Mutations in a minibinder designed against histidinol-phosphate transaminase

The target is histidinol-phosphate transaminase.

Target sequence: MSRYARHLDRSGPTNPFPGLKALERKLDREVPHRLGSNEGLDMPHRALKARFGGEVATLARAYGDAEAMEVRQRLISLLGTPLEALLVDAGADSLMALALRTLCDPGSTVIASAGTYPTFRYFAEGQGCRLVEVDYHDAPGLLAPDLDALAASAGHEHARVVYLANPDNPSGHLHSDADVLALRDALPEDCTLLLDEAYHDFRDDADAPAAGEVWPGVVRLRTFSKAHGLAGLRIGYTIAEPALIDIMHKVRIHYAVSSLALAAAETVLDHPAETAQHIRDVIARREALAEHLRTLGADVPPSATNFIAVRLPEAELAARVHRELLEAGTLVHRPAHPALGHVLRISTLEDALVPGRLAALERALETQR

Starting binder sequence: SERRLMEMMYDFFLRMYERLPESERRAYLRLFVRILSRRFGADGLRRYLRELLSSGSSSDRRYRYIFYRFLRDLLDR

Co-folded model of the target and the binder:
Amino acid sequence: MSRYARHLDRSGPTNPFPGLKALERKLDREVPHRLGSNEGLDMPHRALKARFGGEVATLARAYGDAEAMEVRQRLISLLGTPLEALLVDAGADSLMALALRTLCDPGSTVIASAGTYPTFRYFAEGQGCRLVEVDYHDAPGLLAPDLDALAASAGHEHARVVYLANPDNPSGHLHSDADVLALRDALPEDCTLLLDEAYHDFRDDADAPAAGEVWPGVVRLRTFSKAHGLAGLRIGYTIAEPALIDIMHKVRIHYAVSSLALAAAETVLDHPAETAQHIRDVIARREALAEHLRTLGADVPPSATNFIAVRLPEAELAARVHRELLEAGTLVHRPAHPALGHVLRISTLEDALVPGRLAALERALETQR
Amino acid sequence: SERRLMEMMYDFFLRMYERLPESERRAYLRLFVRILSRRFGADGLRRYLRELLSSGSSSDRRYRYIFYRFLRDLLDR
């Protein structure tokens, strides 16, 4: 008789992201070109470097503010979001797990797109949820979550949560706010839309007033990992109805965010010009890489993120291209989910546009024509 | 907007050009001109570069002139 929870014993979730260091140890070599994790590696962090010189030891010694008041006050100023509608935690992933813990009992049904960000399945199954998956719209020039099918499945299955990444991971697709709210309106009354907005800052309209709005029935997840280049410090926030925020406080880890991470978020928010330039450069590179690959005949749907998706004709071809790039020292991302095994996702870092990397991408894609 | 996107792409390409080794700069300029020309049209890119040459920014003037000459040579072939 097992001493473990039934939904975890002999089954349950497998960690989808063992990490680059684990991969390098397995290969017994370094992988120098990291185009698969969508990190903000090109963020210069001049303001952060100036702030943390002598203060690192002081910040390391003490717990951070459990309420993250200074970060939340800055977010109010930038977004117009009420203080009580904001909760800061150890990244969008921690907030996703926290939302599921708040909204679901073991056995609750949740809905997501088949092949979307795999951490959602990982956390949903870890909570004992039953996951129902819905296929993407998948055609030449198009890879997008099917919002009508998500709503229909939620109604049919009596779901407690629908997960949507917008802009989407791994497709990069952007649904309008109107379409997202129409999805919310089509859900069962007791179903919450868990809206993963990790890539929000790369939208053309990222600074519109809607960015900070509280949407009833929607939990909006945000991160400092992408546009702000703080992936290594683990900090994010949610925008949600105050009543849901109050419930989250019943079960969240008290000191989940380090003093260093809080201070870093405050610092980058106080110096927005660096982040703005980083975002502009990401968008420029995204469009340049997409246009270049399309010129070579690749199927690259539009993206509103810091990556592009390349649709290949077959999963076997995507696996070969991924392997050839890895053997040449370049790691891109290939979704593990069978529904999207024909997709490669490439982070739009400066390194992706260096002539040597472009040549490697060109060679790998050429052998598939 | 399309104009704003062209400005962002031009600014990024110029700053990357400045950091590249001399031996890679010519190939990079050909790539840059091809991408921008295909995305925005040759006439649109030519108009934009003319506007930049008439702007008051002194720090960019040398690189703008290099790009304009290179673009002109490629587009007028």

The structures and the effects of all mutations are computed predictions, not measurements.

Step 1. Two mutations are made in the binder's first helix: Leu5 to Arg and Arg15 to His. In the starting design, Leu5 rests against target Glu287, and Arg15 forms a salt bridge with target Asp281. The variant ranks far lower, and the starting design remains the current lead. The model cannot place the variant on the target with confidence, so no new contacts can be described. Histidine is shorter than arginine and mostly uncharged, making loss of the salt bridge a plausible cause, though the new charge at position 5 may also contribute.

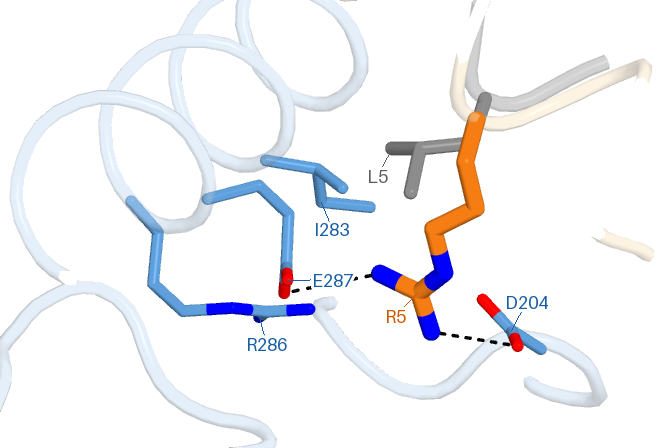
Binder Leu5 to Arg beside target Asp204, Ile283, Arg286 and Glu287, with the old side chain in gray, the new one in orange and target residues in blue. Each close-up shows one of several predicted models, with close polar atoms joined by dashes; the text follows the consensus of the predictions, so the two can differ.

Step 2. The binder mutations are Met8 to Leu and Phe12 to Ala. Met8 touches target Arg280 and Ile283, while the Phe12 ring lies among target Asp281, Ala284, Arg285, Glu350 and Leu353. Predicted binding is weaker, and neither mutation is kept. Leu8 retains only Arg280, and Ala12 only Asp281. Elsewhere, binder Leu31 shifts from target His292 to Leu358. A methyl group probably leaves much of the ring's space unfilled, although the shorter reach of Leu8 could share the blame.

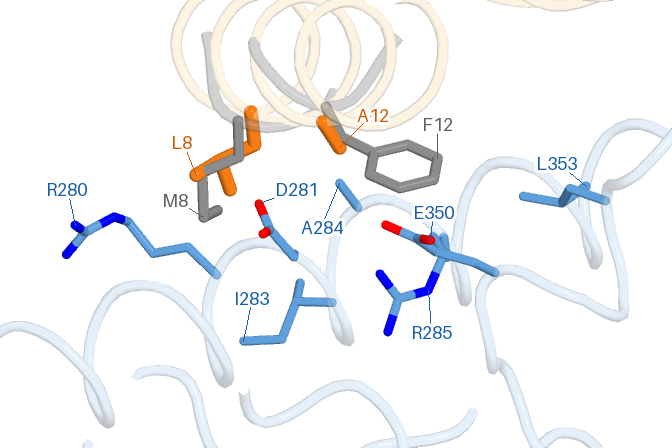
Binder Phe12 to Ala and Met8 to Leu, with target Arg280, Asp281, Ile283, Ala284, Arg285, Glu350 and Leu353.

Step 3. Binder Met8 to Arg is paired with Phe13 to Val. Met8 lies against target Arg280 and Ile283, whereas Phe13 has no consistent contact with the target. The pair is computed to be highly unfavorable and is discarded. No reliable binding arrangement emerges. Arginine would put a positive charge beside target Arg280 and the nonpolar Ile283, which may explain the result, but an indirect effect of Val13 cannot be excluded.

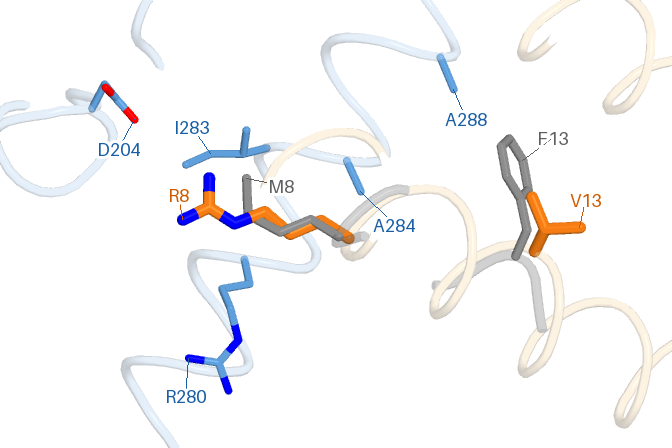
Binder Met8 to Arg and Phe13 to Val, near target Asp204, Arg280, Ile283, Ala284 and Ala288.

Step 4. This step combines binder Phe13 to Thr with Arg38 to Lys. Phe13 has no regular partner on the target. Arg38, in the second helix, forms a salt bridge with target Glu291 and a hydrogen bond to Thr295. Predicted binding is about the same, so the current lead stands. Thr13 also lacks a partner, and Lys38 only grazes Glu291 and Thr295. Binder Phe32 now meets target Ala288, and binder Leu31 trades target His292 for Leu358. The polar contacts of Arg38 appear dispensable, unless these shifts make up for them.

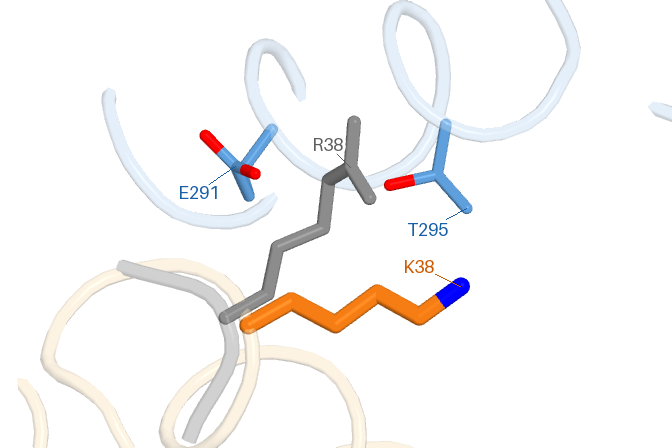
Binder Arg38 to Lys, facing target Glu291 and Thr295.

Step 5. The binder receives Phe12 to Tyr and Arg38 to Ser. Phe12 sits among target Asp281, Ala284, Arg285, Glu350 and Leu353, and Arg38 engages target Glu291 and Thr295. The variant ranks higher and becomes the current lead. Tyr12 keeps the ring's contacts apart from Leu353 and adds a hydrogen bond to Glu350. Ser38 touches Glu291 and hydrogen-bonds to it. Tyrosine plausibly suits this partly polar site by combining aromatic bulk with a hydroxyl group, but either mutation could account for the gain.

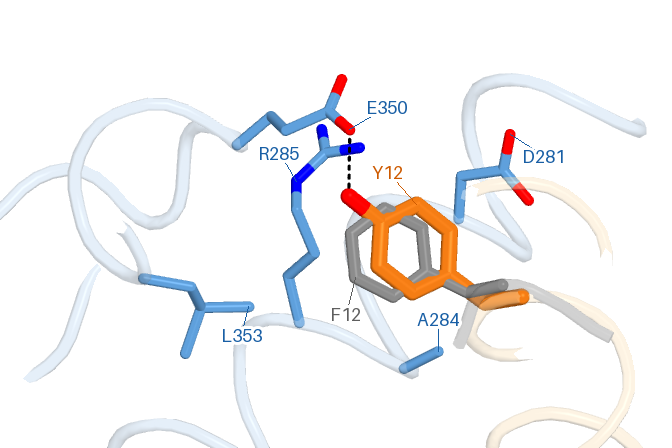
Binder Phe12 to Tyr, among target Asp281, Ala284, Arg285, Glu350 and Leu353.

Step 6. Binder Leu5 to Tyr and Leu31 to Tyr replace side chains that contact target Glu287 and His292, respectively. The ranking is essentially unchanged, and the mutations are not carried forward. Tyr5 touches target Asp204, Ile283 and Glu287, with a hydrogen bond to Asp204. Tyr31 spreads over target His292, Pro355 and Leu358. Meanwhile, binder Tyr12 loses its hydrogen bond to target Glu350. Both positions seem to have room for a ring, and the loss at Tyr12 may offset whatever the added contacts provide.

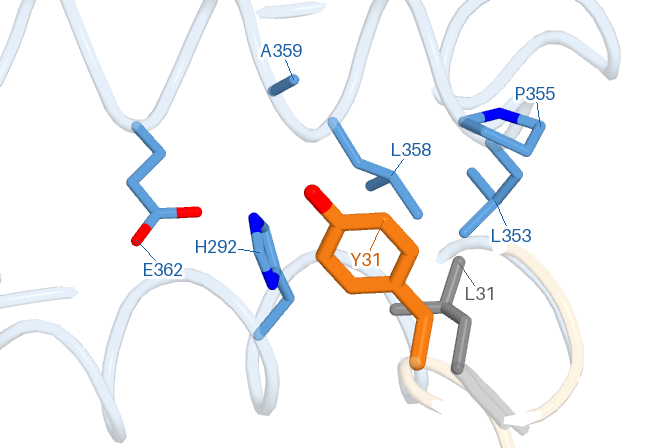
Binder Leu31 to Tyr, with nearby target residues including His292, Leu353, Pro355 and Leu358.

Step 7. The mutations are Met9 to Thr and Asp11 to Ile, both in the binder's first helix. Met9 covers target Ala284, Glu287 and Ala288, and Asp11 lies near the similarly charged target Asp281. By the model, the variant is much less likely to bind, and it is dropped. Its position on the target is uncertain. Short, branched threonine probably cannot cover the two alanines as methionine does. Both new residues also branch next to the backbone, which can strain a helix, and any relief of charge repulsion is evidently insufficient.

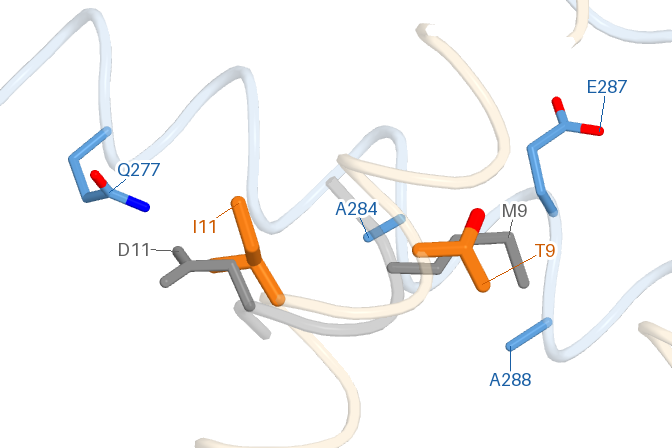
Binder Met9 to Thr and Asp11 to Ile, alongside target Gln277, Ala284, Glu287 and Ala288.

Step 8. In the binder's second helix, Tyr28 to Arg accompanies Ile35 to Met. Tyr28 touches target Pro355, and Ile35 nestles against target Ala288, Glu291 and His292. Predicted binding is much weaker, leaving the current lead in place. Arg28 still reaches Pro355, but Met35 keeps only His292. Binder Leu31 and Ser38 also lose their packing against target His292 and Glu291, respectively. The compact shape of isoleucine may help seat this helix, though the effect of Arg28 cannot be separated out.

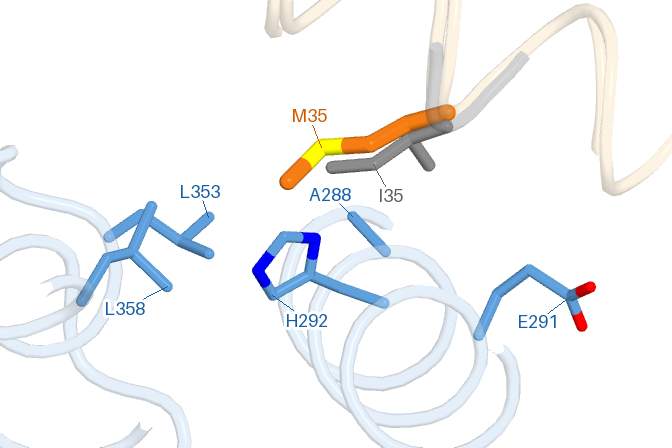
Binder Ile35 to Met, opposite target Ala288, Glu291, His292, Leu353 and Leu358.

Step 9. Binder Met9 to Lys is made together with Arg39 to Phe. Met9 lies across target Ala284, Glu287 and Ala288, while Arg39 leans on target Glu291. This combination ranks far below the current lead and is set aside. The model finds no dependable placement for it. Lysine is similar in length to methionine, but its charge is probably costly to bury against alanines, even with Glu287 nearby. Removing a positive charge beside Glu291 may add to the penalty.

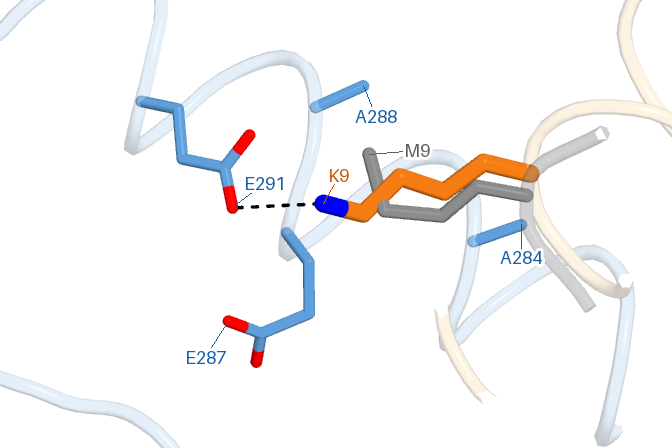
Binder Met9 to Lys, with target Ala284, Glu287, Ala288 and Glu291.

Step 10. The binder mutations are Arg19 to Glu and Tyr28 to His. Arg19 makes a salt bridge with target Glu350, and Tyr28 rests on target Pro355. The change is computed to be unfavorable and is not retained. Glu19 now places a negative charge near Glu350, and His28 has no persistent target contact. The hydrogen bond from binder Tyr12 to Glu350 also disappears. Charge repulsion and reduced packing are both reasonable explanations.

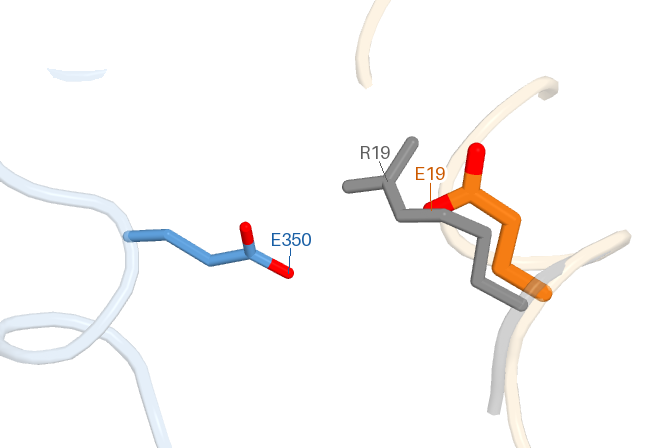
Binder Arg19 to Glu, next to target Glu350.

Step 11. Binder Met8 to Leu is now combined with Ile35 to Leu. Met8 contacts target Arg280 and Ile283, and Ile35 contacts target Ala288, Glu291 and His292. Predicted binding is far weaker, so both original residues stay. Each leucine touches the same target residues as its predecessor. The only contact lost is between binder Leu31 and target His292, a loss that also occurs in step 4 without a net cost. The contacts therefore do not explain the size of the drop, although exact side-chain shape may matter.

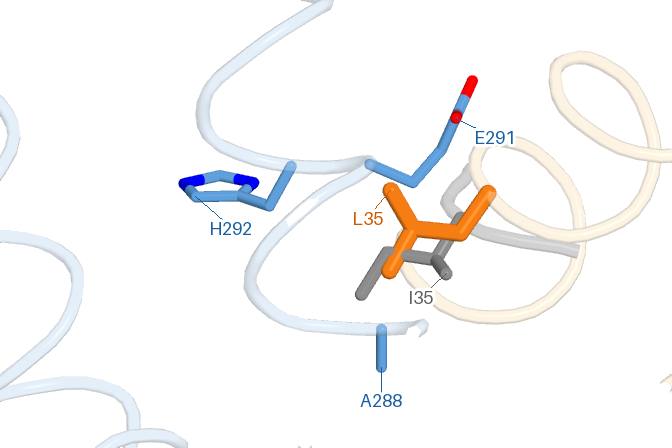
Binder Ile35 to Leu, against target Ala288, Glu291 and His292.

Step 12. The binder takes Phe32 to Trp in its second helix and Arg77 to Leu at its C-terminus. Neither old residue consistently touches the target. The model rates this variant as more likely to bind, and it becomes the current lead. Trp32 reaches target Ala288, while Leu77 makes no lasting contact. Binder Phe13 gives up a contact it had acquired with Ala288, and binder Tyr12 moves its hydrogen bond from target Glu350 to Arg285. Binder Asp11 is also no longer close to target Asp281. The larger ring may fill a gap at the interface, though it is not tested apart from Leu77.

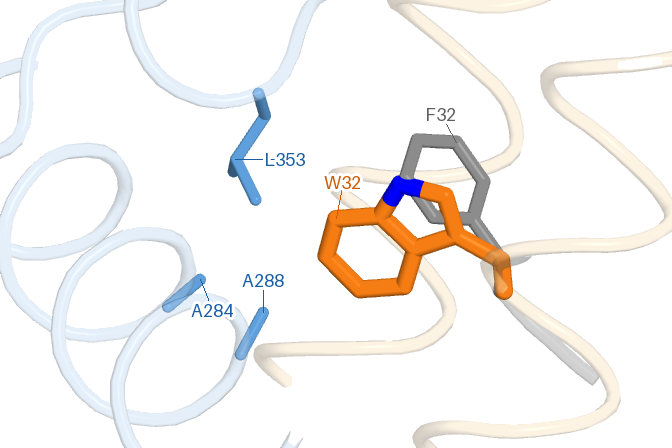
Binder Phe32 to Trp, near target Ala284, Ala288 and Leu353.

Step 13. This step pairs binder Met9 to Lys with Arg39 to Asp. Met9 still covers target Ala284, Glu287 and Ala288, and Arg39 still touches target Glu291. The pair is computed to be strongly unfavorable, and the current lead is retained. As in step 9, the complex cannot be modelled with confidence. The shared lysine suggests that position 9 tolerates charge poorly. However, both variants also remove Arg39, and an aspartate there could repel Glu291.

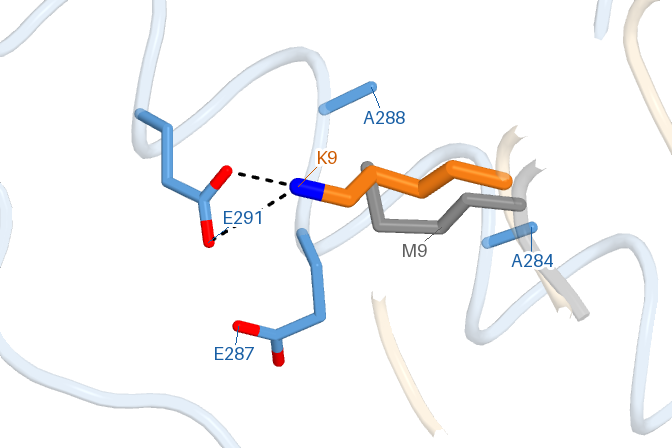
Binder Met9 to Lys, beside target Ala284, Glu287, Ala288 and Glu291.

Step 14. The binder mutations are Pro21 to Gly, in the loop after the first helix, and Asp76 to Ala, in the fourth helix. Neither old residue has a stable target contact. Predicted binding is stronger, making this variant the current lead. The new residues form no regular contacts either, but the interface shifts. Binder Tyr12 now touches target Asp351 and hydrogen-bonds to it instead of Arg285, and binder Leu20 meets target Val354. Binder Met16 and Arg19 both release target Glu350. A more flexible loop may let nearby residues settle differently, although Ala76 could also contribute by stabilizing its helix.

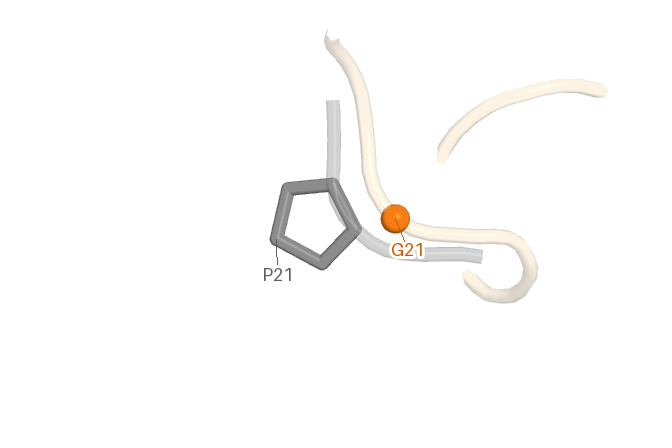
Binder Pro21 to Gly, with no target residue near enough to be shown.

Step 15. Binder Leu14 to Ser, in the first helix, is combined with Tyr48 to His, in the third. Neither old side chain regularly meets the target. The variant ranks lower and is not adopted. Ser14 and His48 likewise lack steady partners, but contacts from step 14 are reversed: binder Tyr12 loses target Asp351, binder Leu20 leaves target Val354, and binder Met16 and Arg19 return to target Glu350. The smaller, more polar residues may loosen the binder's own packing and so alter the interface indirectly.

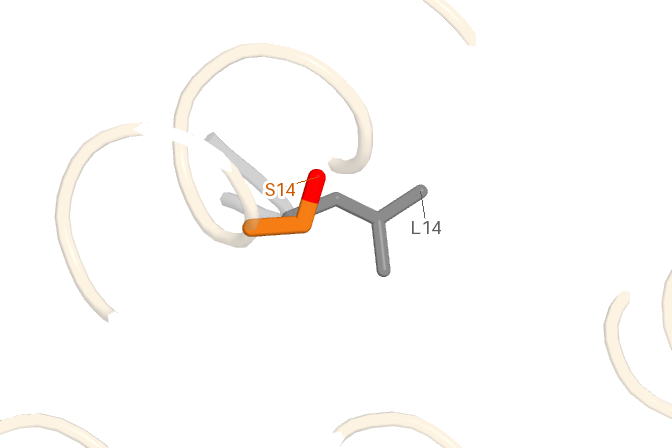
Binder Leu14 to Ser, with no target residue within drawing range.

The best design overall is the lead from step 14, which ranks far higher than the starting design. It carries Phe12 to Tyr, Pro21 to Gly, Phe32 to Trp, Arg38 to Ser, Asp76 to Ala and Arg77 to Leu, and its interface is predicted with confidence.

Final binder sequence: SERRLMEMMYDYFLRMYERLGESERRAYLRLWVRILSSRFGADGLRRYLRELLSSGSSSDRRYRYIFYRFLRDLLAL

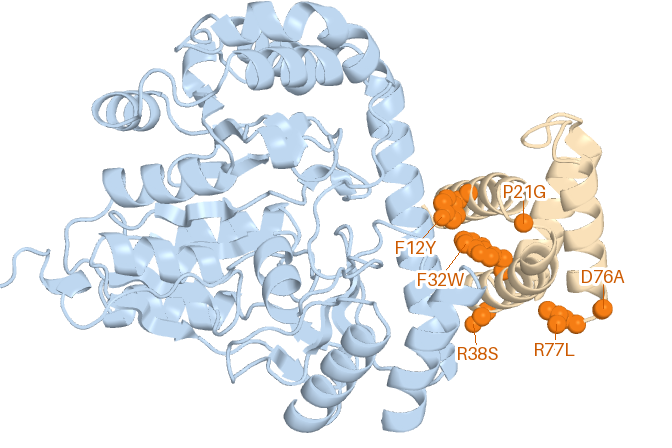
The final complex, with the target in pale blue, the binder in pale orange and the side chains that differ from the start as orange spheres.

The predictions favor a binder whose first two helices lay nonpolar side chains along the target helix from Arg280 to His292. Because the mutations come in pairs, preferences at single positions are inferences. Binder Met8 covers target Arg280 and Ile283, and binder Met9 covers target Ala284, Glu287 and Ala288, with both sites appearing to prefer a long, flexible, uncharged side chain. Binder Ile35 supplies a compact, branched shape against target Ala288, Glu291 and His292, supported by binder Leu31 and the large ring of Trp32.

Aromatic residues with a hydroxyl group appear suited to binder positions 12 and 28, where both tyrosines end up hydrogen-bonded to target Asp351. Around this core, binder Arg4 and Arg15 form salt bridges with target Asp204 and Asp281, respectively, while binder Ser38 and Arg39 meet target Glu291. Glycine at binder position 21 accompanies a favorable shift toward the target loop bearing Asp351 and Val354.

On the binder, the predictions disfavor variants with charged or shorter side chains at positions 8 and 9, alanine at 12, or leucine or methionine at 35. They also disfavor variants that replace Arg15, Tyr28 or Arg39, bring new acidic residues near target Glu350 or Glu291, or make Leu14 and Tyr48 smaller and more polar. Tyrosines at binder positions 5 and 31 are tolerated together, but their extra contacts bring no predicted gain.